The target was UPF0178 protein XCC2288 from Xanthomonas campestris pv. campestris.

Target sequence: MNTPLPPGLAQIWVDADACPAVIRDILFRAAQRTGIPVTLVANHFLRTPTLAHVRALQVPGGPDAADDAIAERVNAGDLVVTQDIPLAARVLERGAAAVSPRGEPFSSDSIAERLSVRGFLEELRGAGVATGGPPALHARDRQAFAAQLDRWLARQSARS

Starting nanobody binder, numbered sequentially along its chain: EVQLLESGGGEVQPGGSLRLSCAASGFTLSDYLMSWYRQAPGKQREWVSVIYAGGITQYAESVKGRFTISRDNAKNTLYLQMSSLRAEDTAVYYCAKADFTPDNPYEYWGQGTLVTVKP

Computed backbone of the complex, before any changes:
């Protein structure tokens, strides 16, 4: 009989459409070291290393389908890696933690602020203002992400 | 072939202790997420504890502080040390091996060992 992971068990979901390869490598090393499952979710094919605790989930139907797949499967206590603010809001409501690939953790306050900024930028694009893309990932961003991941991992040990 | 064999169940008084064992064969236990579940008569199977391949452990709130999951990698055996047992701990206890997939993380279960805490 197949049984889903119970609520409160640690696992990591990755919005892989927006997750740089260097951040994915950090997650793969954490999975190998800890045995905590890491699932990469995307609307297209992803190559993953052959590791017992790393899997890819390909969901057809565009970027919203991958977000929906994560939100439907996430449990309280999980970690979600994403830049998508609406997804982060959904998973926080379910008791999961969320962190961006740049190492910025999400909270209710930061989500409200970021949604306000996103709405403003979309308004500017509608008015024909070029908003630019996000800056390239720096070594500082990788270090910040690793630190947030390590903090979350430490909380899993304290909870036991 | 993957096999899991639980043992160590029995009758105990409230406040007593038992250690359950799960002997694994057909795979290296320390490479996988391993769990204990229990099922009381007429109830749904419920999660008790987990040990991850890297050694992190987690517990259901109802057993936290009373139960300890551990393993002996040389013996390829998973353990559940139960203390301060209560009547509500009466159940058949199962060990489970995760062969992780995103939707169906557990494919292998033992046959169970009965723990009875006398009123």
């Amino acid at each position: 009989m197949n049984t889903p992971l119970p609520p409160g068990l640690a696992q990591i979901w990755v919005d892989a459409d927006a997750c740089p390869a260097v951040i994915r490598d950090i997650l793969f090393r954490a999975a190998q070291r800890t045995g905590i499952p890491v699932t990469l979710v995307a609307n297209h094919f992803l190559r993953t290393p052959t590791l017992a605790h790393v899997r890819a989930l390909q969901v057809p139907g565009g970027p919203d389908a991958a977000d929906d797949a994560i939100a439907e499967r996430v449990n309280a206590g999980d970690l979600v890696v994403t830049q998508d603010i609406p997804l982060a809001a959904r998973v926080l409501e379910r008791g999961a933690a969320a962190v961006s690939p740049r190492g910025e953790p999400f909270s209710s306050d930061s989500i409200a602020e970021r949604l306000s900024v996103r709405g403003f930028l979309e308004e500017l694009r509608g008015a024909g203002v070029a908003t630019g893309g996000p800056p390239a990932l720096h070594a500082r961003d990788r270090q910040a992400f690793a630190a947030q991941l390590d903090r979350w991992l430490a909380r899993q040990s304290a909870r036991s | 072939e993957v096999q899991l064999l639980e043992s160590g169940g029995g009758e105990v008084q409230p406040g007593g202790s038992l250690r359950l064992s799960c002997a694994a064969s057909g795979f290296t236990l320390s490479d996988y997420l391993m769990s204990w579940y229990r099922q009381a008569p007429g109830k749904q199977r419920e999660w008790v504890s987990v040990i991850y391949a890297g050694g992190i452990t987690q517990y259901a709130e109802s057993v936290k502080g009373r139960f300890t999951i551990s393993r002996d990698n040389a013996k390829n055996t998973l353990y559940l040390q139960m203390s301060s047992l209560r009547a509500e701990d009466t159940a058949v206890y199962y060990c489970a091996k995760a062969d992780f997939t995103p939707d169906n993380p557990y494919e292998y279960w033992g046959q169970g060992t009965l723990v009875t805490v006398k009123p």

All structures and binding outcomes described here were computed rather than measured.

## Variant 1: positions 59 and 107

The binder received leucine in place of Tyr59 and glutamine in place of Glu107. The predicted effect on binding was detrimental. Tyr59, in CDR2, had only grazed target Ser160, and Glu107, in CDR3, had no stable partner. The variant could not be placed reliably on the target, and these sparse contacts did not explain why. The starting design was kept.

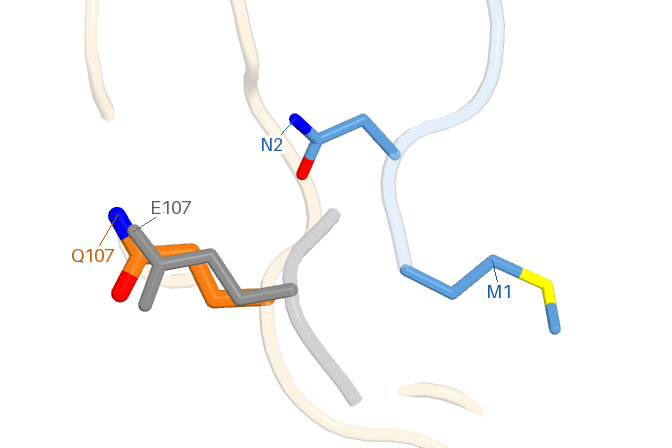
Glutamine in place of binder Glu107, with the old side chain gray, the new one orange, and target Met1 and Asn2 blue. Each close-up shows one of several predicted models, with close polar atoms joined by dashes; the text counts only contacts that most of the models share.

## Variant 2: positions 58 and 107

The variant with arginine in place of Gln58 and histidine in place of Glu107 had slightly higher predicted affinity than the starting design. In CDR2, Arg58 kept a hydrogen bond to target Gln156 and added one to the backbone of target Gly8, but brought its positive charge close to target Arg159. His107 gained contact with target Leu5. Either mutation could have supplied the small gain, and the pair became the best design so far.

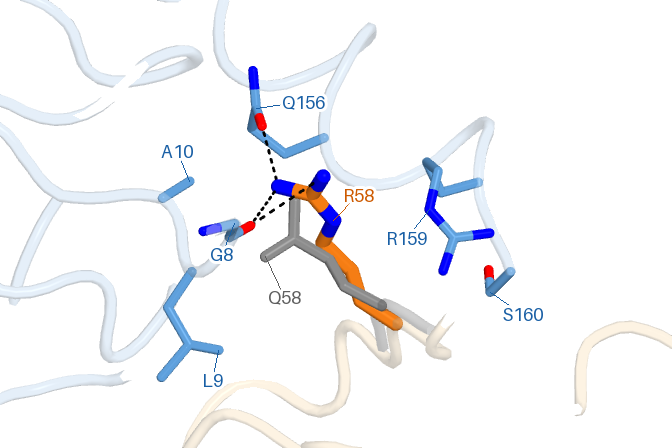
Arginine in place of binder Gln58, with target Gly8, Gln156 and Arg159.

## Variant 3: positions 56 and 104

Glutamine in place of Ile56 and serine in place of Asn104, within the binding loops, were predicted to disfavor binding. Ile56 had rested against Thr34 in a target helix, whereas Asn104 had scarcely reached target Asn2. No dependable complex emerged. Making the hydrophobic contact at position 56 polar was the likelier cause, and neither mutation was kept.

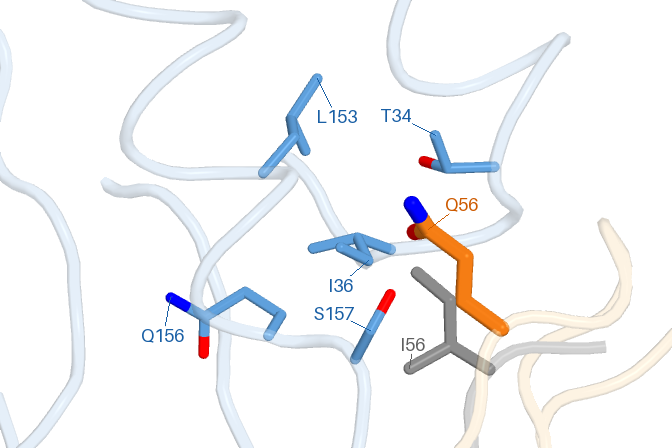
Glutamine in place of binder Ile56, with target Thr34, Ile36 and Gln156.

## Variant 4: positions 101 and 107

With arginine in place of Thr101 and alanine in place of His107, the binder was predicted to grip the target about as well as before. Position 101 stayed at the fringe of target Arg55. Alanine gave up histidine's contact with target Leu5, while binder Arg45 gained one with target Thr3. The histidine ring appeared dispensable, but variant 2 remained the best design so far.

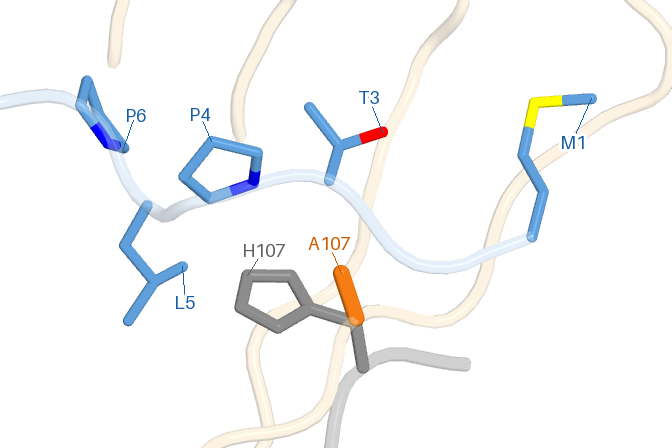
Alanine in place of binder His107, with target Thr3 and Leu5.

## Variant 5: positions 52, 104 and 107

This variant carried leucine in place of Tyr52, tyrosine in place of Asn104 and alanine in place of His107. The computed effect on binding was strongly detrimental. Tyr52, in CDR2, had lain against target Leu9, Gly35, Ile36 and Pro37 while hydrogen-bonding to the backbone of target Ala10. Leucine offers neither the broad ring nor the hydroxyl, a plausible reason why no reliable complex was found, although Tyr104 may have contributed. The variant was dropped.

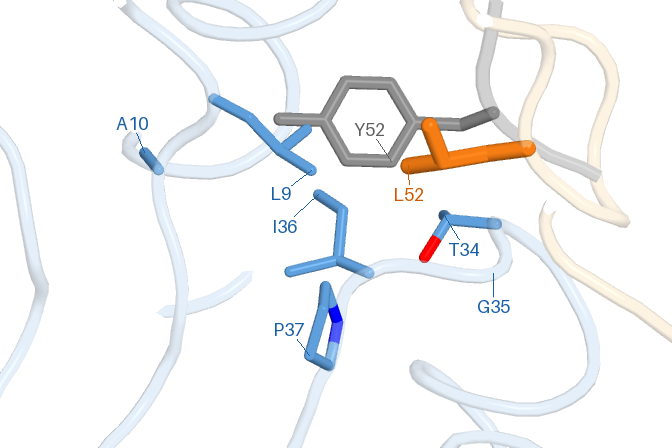
Leucine in place of binder Tyr52, with target Leu9, Ala10 and Gly35 to Pro37.

## Variant 6: positions 58, 102 and 107

The variant with glutamine in place of Arg58, glycine in place of Pro102 and alanine in place of His107 had higher predicted affinity than the best design so far. Restored Gln58 hydrogen-bonded to both the side chain and backbone of target Gln156, without placing a like charge beside target Arg159.

Pro102 had only brushed the target strand at Arg55 and Ala56. Now the backbones of binder Gly102 and Asp103 both hydrogen-bonded to target Arg55. Glycine has the flexibility and amide hydrogen that proline lacks, which may have let CDR3 settle against the strand. All three mutations were carried forward, their separate shares unresolved.

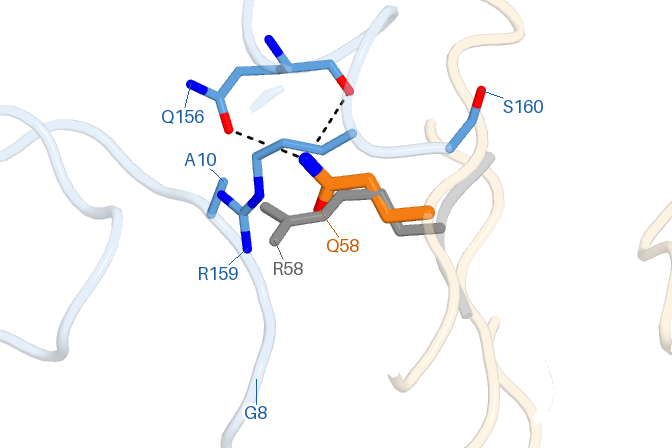
Glutamine in place of binder Arg58, with target Gln156 and Arg159.

## Variant 7: positions 59 and 103

Asparagine in place of Tyr59 and glutamine in place of Asp103, within the binding region, were predicted to favor binding. Asn59 exchanged tyrosine's packing against target Ser160 for a hydrogen bond to its backbone, a suitable role for a small amide at the polar chain end. Gln103 retained the backbone bond to target Arg55, so its contacts showed no obvious advantage. Elsewhere, binder Tyr106 reached target Thr3, and binder Lys64 lost its bond to the backbone of target Arg159. This became the best design so far.

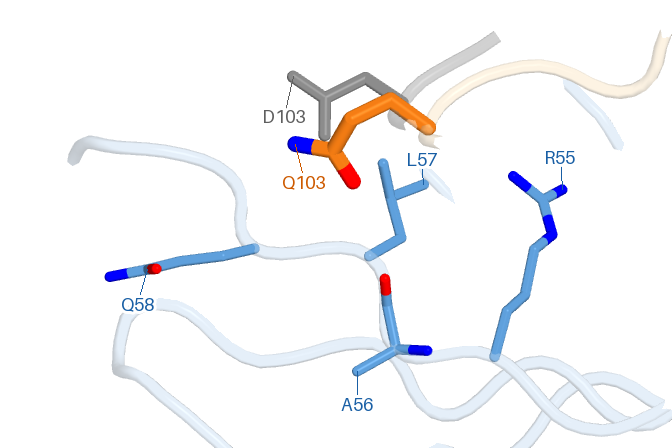
Glutamine in place of binder Asp103, with target Arg55 to Gln58.

## Variant 8: positions 58 and 103

With arginine in place of Gln58 and proline in place of Gln103, the binder was predicted to grip the target less well. Arg58 traded a bond to the backbone of target Gln156 for one to target Gly8 and again approached target Arg159. Binder Ile56 lost its packing against target Thr34 and Gln156. Pro103 preserved the backbone bond to target Arg55, though it may have stiffened the loop unfavorably. Both mutations were discarded.

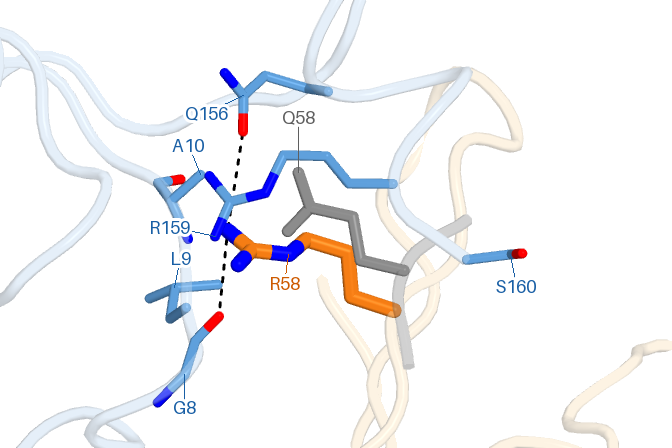
Arginine in place of binder Gln58, with target Gly8, Ala10, Gln156 and Arg159.

## Variant 9: positions 31 and 107

The modelled effect of serine in place of Asp31 and leucine in place of Ala107 was neutral. Position 31, in CDR1, remained marginal to target His53. Leu107 packed against target Thr3, where alanine had made a backbone-to-backbone hydrogen bond. One contact seemed to compensate for the other, and variant 7 was retained.

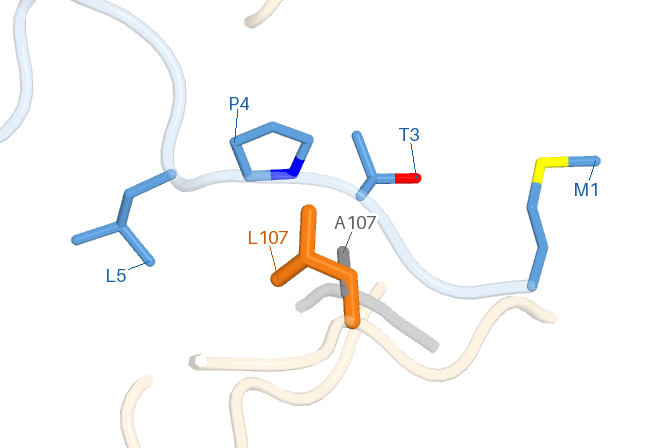
Leucine in place of binder Ala107, with target Thr3, Pro4 and Leu5.

## Variant 10: positions 58 and 105

The variant with arginine in place of Gln58 and alanine in place of Pro105 had predicted affinity similar to the best design so far. Arg58 still bonded to target Gln156 and lay near target Arg159. Ala105 kept proline's contact with target Arg55 but lost both its packing and its backbone bond with target Leu5. The contacts did not explain why this cost so little. Neither mutation was adopted.

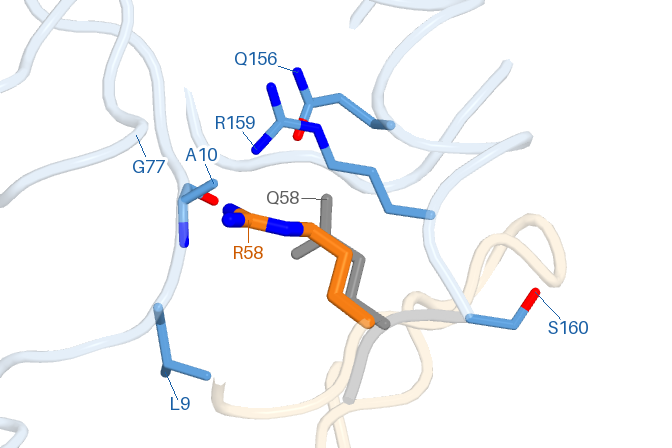
Arginine in place of binder Gln58, with target Ala10, Gln156 and Arg159.

## Variant 11: positions 58, 59 and 103

Arginine in place of Gln58, tyrosine in place of Asn59 and proline in place of Gln103 were together predicted to disfavor binding. Positions 58 and 59 surrendered their hydrogen bonds to the backbones of target Gln156 and Ser160, and the like charge returned beside target Arg159. Binder Trp47 and Val50 also lost contact with target Leu9. Pro103 still bonded to target Arg55, but the combined changes apparently weakened the fit, and the variant was set aside.

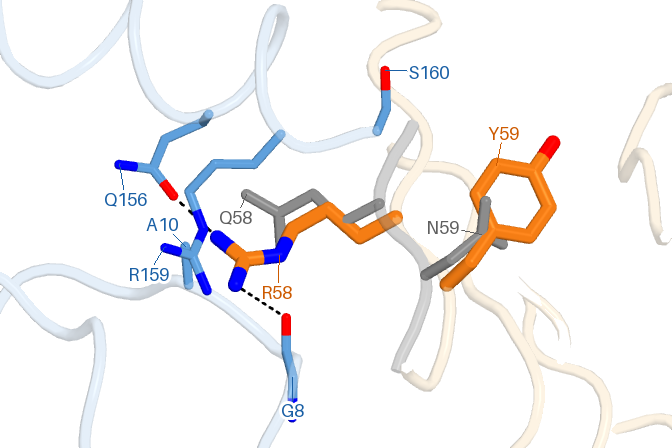
Arginine in place of binder Gln58 and tyrosine in place of Asn59, with target Gln156, Arg159 and Ser160.

## Variant 12: positions 52 and 108

With valine in place of Tyr52 and aspartate in place of Tyr108, the binder's predicted grip was far weaker. No credible complex was obtained, and the pair was rejected. Valine is probably too short to cover target Gly35 to Pro37, and cannot reproduce tyrosine's bond to target Ala10. This echoed variant 5, although replacing the ring that had touched target Asn2 with a charge could also have mattered.

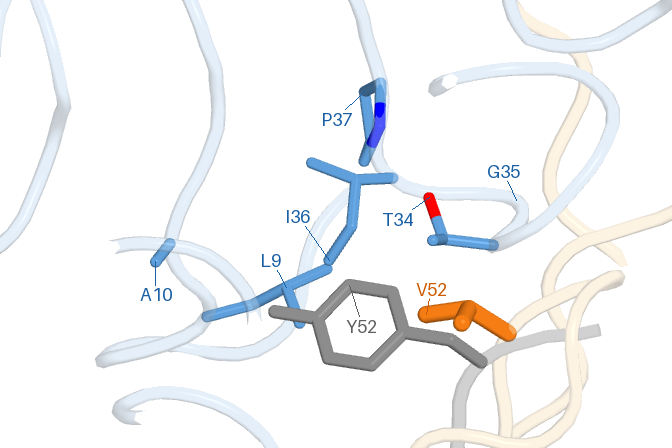
Valine in place of binder Tyr52, with target Ala10 and Gly35 to Pro37.

## Variant 13: positions 58 and 105

The predicted effect of arginine in place of Gln58 and isoleucine in place of Pro105 was detrimental. Arg58 kept both bonds to target Gln156, though close to target Arg159. Ile105 touched target Met1, Leu5 and Arg55 but lost the backbone bond to Leu5. The binder shifted, and its Trp47 left target Gly8 and Leu9. Since alanine had been tolerated alongside Arg58, isoleucine's branched bulk was the probable cause. The variant was not kept.

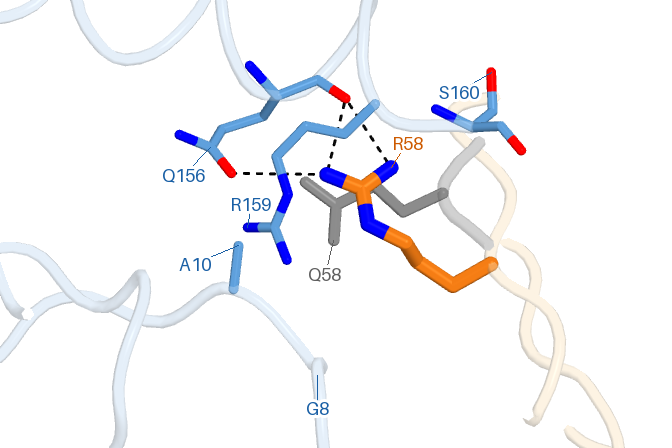
Arginine in place of binder Gln58, with target Gln156, Arg159 and Ser160.

## Variant 14: positions 54 and 103

The variant with serine in place of Gly54 and valine in place of Gln103 had far lower predicted affinity than the best design so far. Both original residues had hydrogen-bonded through their backbones, Gly54 to target Thr34 and Gln103 to target Arg55. Adding a side chain at one site or branching at the other may have disturbed that geometry, but no trustworthy model was available to distinguish them. Both mutations were dropped.

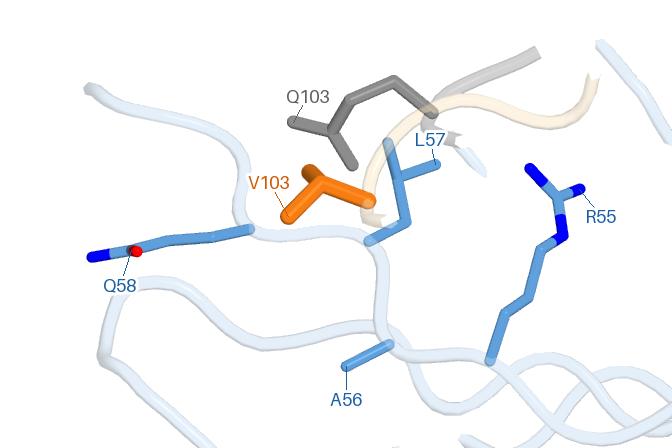
Valine in place of binder Gln103, with target Arg55 to Gln58.

## Variant 15: positions 100, 105 and 106

Within CDR3, alanine in place of Phe100, aspartate in place of Pro105 and isoleucine in place of Tyr106 were predicted to disfavor binding. Phe100 had bridged target Leu5 and Pro37, whereas alanine made no lasting contact. Asp105 lay against target Asn2 and Thr3 instead of Leu5 and Arg55. Ile106 picked up target Leu5 and a backbone bond to target Thr3, apparently too little to replace the lost hydrophobic cover. The variant was discarded.

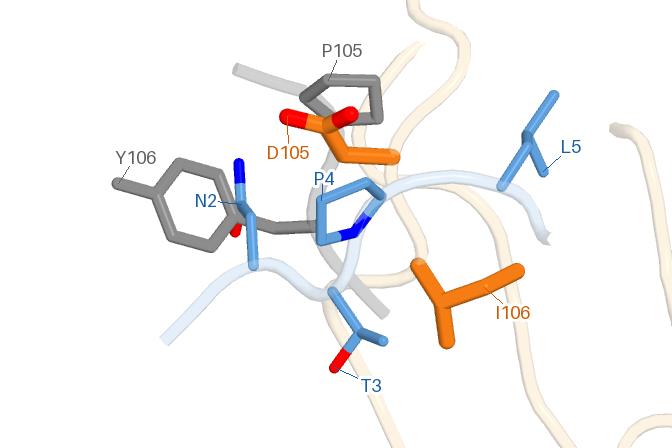
Aspartate in place of binder Pro105 and isoleucine in place of Tyr106, with target Asn2 to Leu5 and the old binder superimposed on the new pose.

## Variant 16: positions 31 and 58

With serine in place of Asp31 and arginine in place of Gln58, the binder was expected to grip the target about equally well. Ser31 gained a hydrogen bond from its backbone to target His53. Arg58 exchanged target Gln156 and Arg159 for target Gly8 and Ala10, avoiding the like charge. Gains and losses seemed to balance, and variant 7 stayed in place.

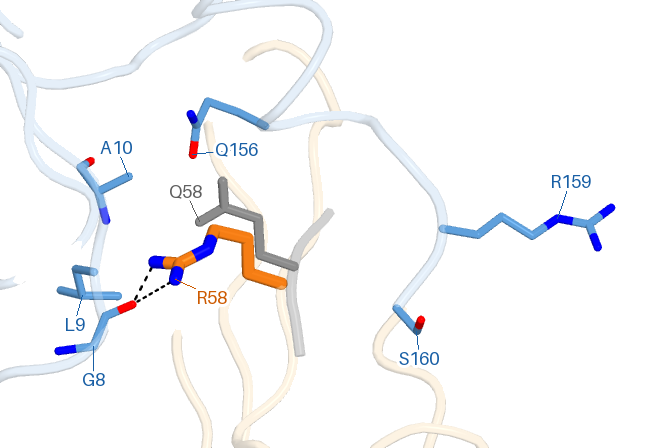
Arginine in place of binder Gln58, with target Gly8, Ala10, Gln156 and Arg159.

## Variant 17: positions 56 and 108

The computed effect of valine in place of Ile56 and serine in place of Tyr108 was strongly detrimental. Ile56 had packed against target Thr34 and Gln156, and Tyr108 against target Asn2. Shrinking both may have loosened two parts of the interface at once. The variant found no convincing placement and was rejected.

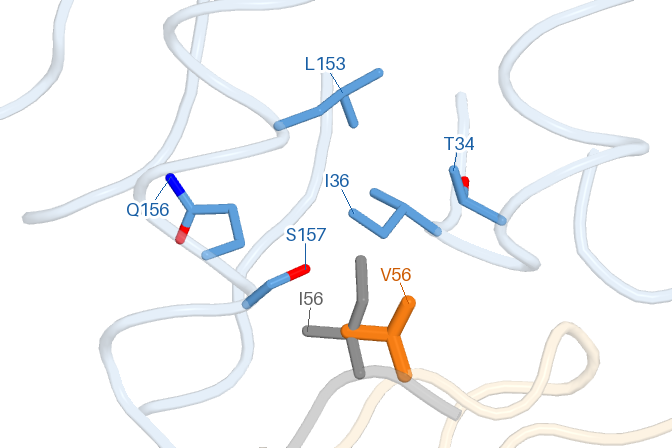
Valine in place of binder Ile56, with target Thr34, Ile36 and Gln156.

## Variant 18: positions 56, 98 and 108

The variant with tyrosine in place of Ile56, isoleucine in place of Ala98 and serine in place of Tyr108 had predicted affinity similar to the best design so far. Tyr56 spread across target Thr34, Ile36 and Ser157, while position 98 switched from target Leu5 to Pro6. Ser108 had no persistent partner. Its tolerance here suggested that valine had been the main liability in variant 17, though the larger side chains might have compensated for it. Nothing was carried forward.

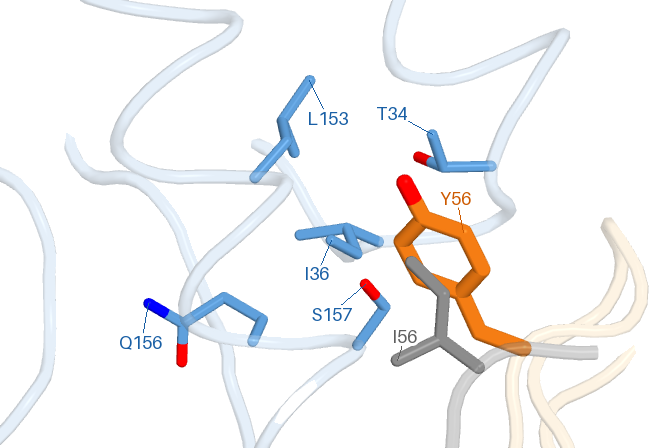
Tyrosine in place of binder Ile56, with target Thr34, Ile36 and Ser157.

## Variant 19: positions 31, 33 and 57

Tyrosine in place of Asp31, valine in place of Leu33 and asparagine in place of Thr57, within the binding loops, had a neutral predicted influence on binding. Tyr31 bonded through its backbone to target His53, Val33 preserved leucine's contacts with target Leu9 and Pro37, and Asn57 remained peripheral. The conserved hydrophobic packing probably explained the tolerance. These mutations were not adopted.

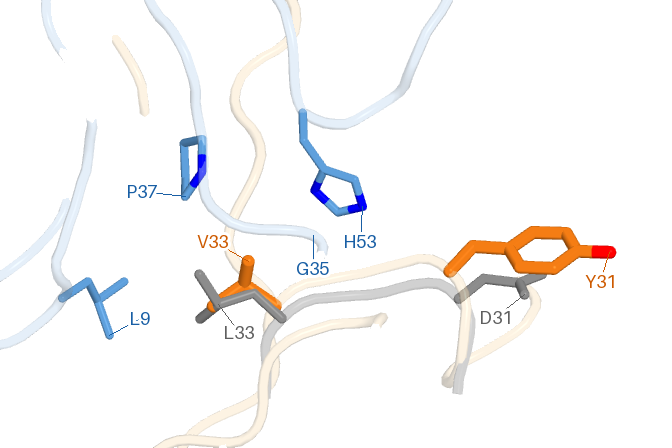
Valine in place of binder Leu33 and tyrosine in place of Asp31, with target Leu9, Pro37 and His53.

## The resulting design

Variant 7 was the best overall, differing from the start by Asn59, Gly102, Gln103 and Ala107. Its predicted binding was far better than that of the starting design, and its interface was modelled with moderate confidence.

Final sequence: EVQLLESGGGEVQPGGSLRLSCAASGFTLSDYLMSWYRQAPGKQREWVSVIYAGGITQNAESVKGRFTISRDNAKNTLYLQMSSLRAEDTAVYYCAKADFTGQNPYAYWGQGTLVTVKP

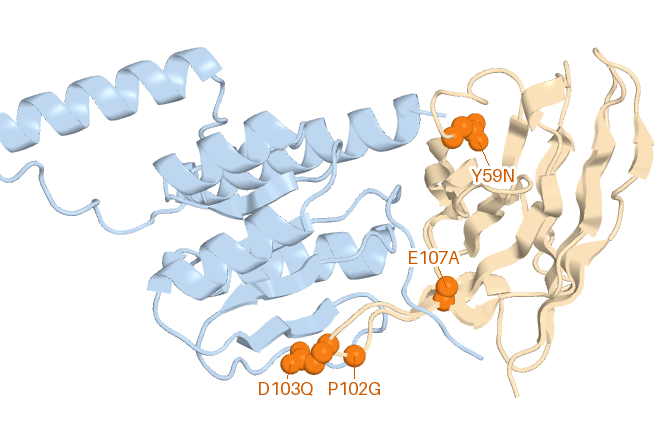
The final complex, with the target pale blue, the binder pale orange, and side chains that differ from the start as orange spheres.

In the binder's CDR2, the predictions favored Tyr52 for covering target Gly35 to Pro37 and bonding to target Ala10, Gly54 for backbone pairing with target Thr34, and a sizable hydrophobic or aromatic side chain at position 56. Neutral amides at binder positions 58 and 59 suited the target's C-terminal end. Arginine at 58 was sometimes tolerated but gave no consistent advantage.

In CDR3, they favored Phe100 across target Leu5 and Pro37, Gly102 and Gln103 presenting their backbones to target Arg55, and a compact proline or alanine at 105. Binder positions 31 and 107 accepted varied side chains. The changes to avoid, all inferred from combined mutations, were aliphatic replacements for Tyr52, serine at 54, valine or glutamine at 56, loss of the Phe100 ring, proline or valine at 103, and isoleucine or aspartate at 105.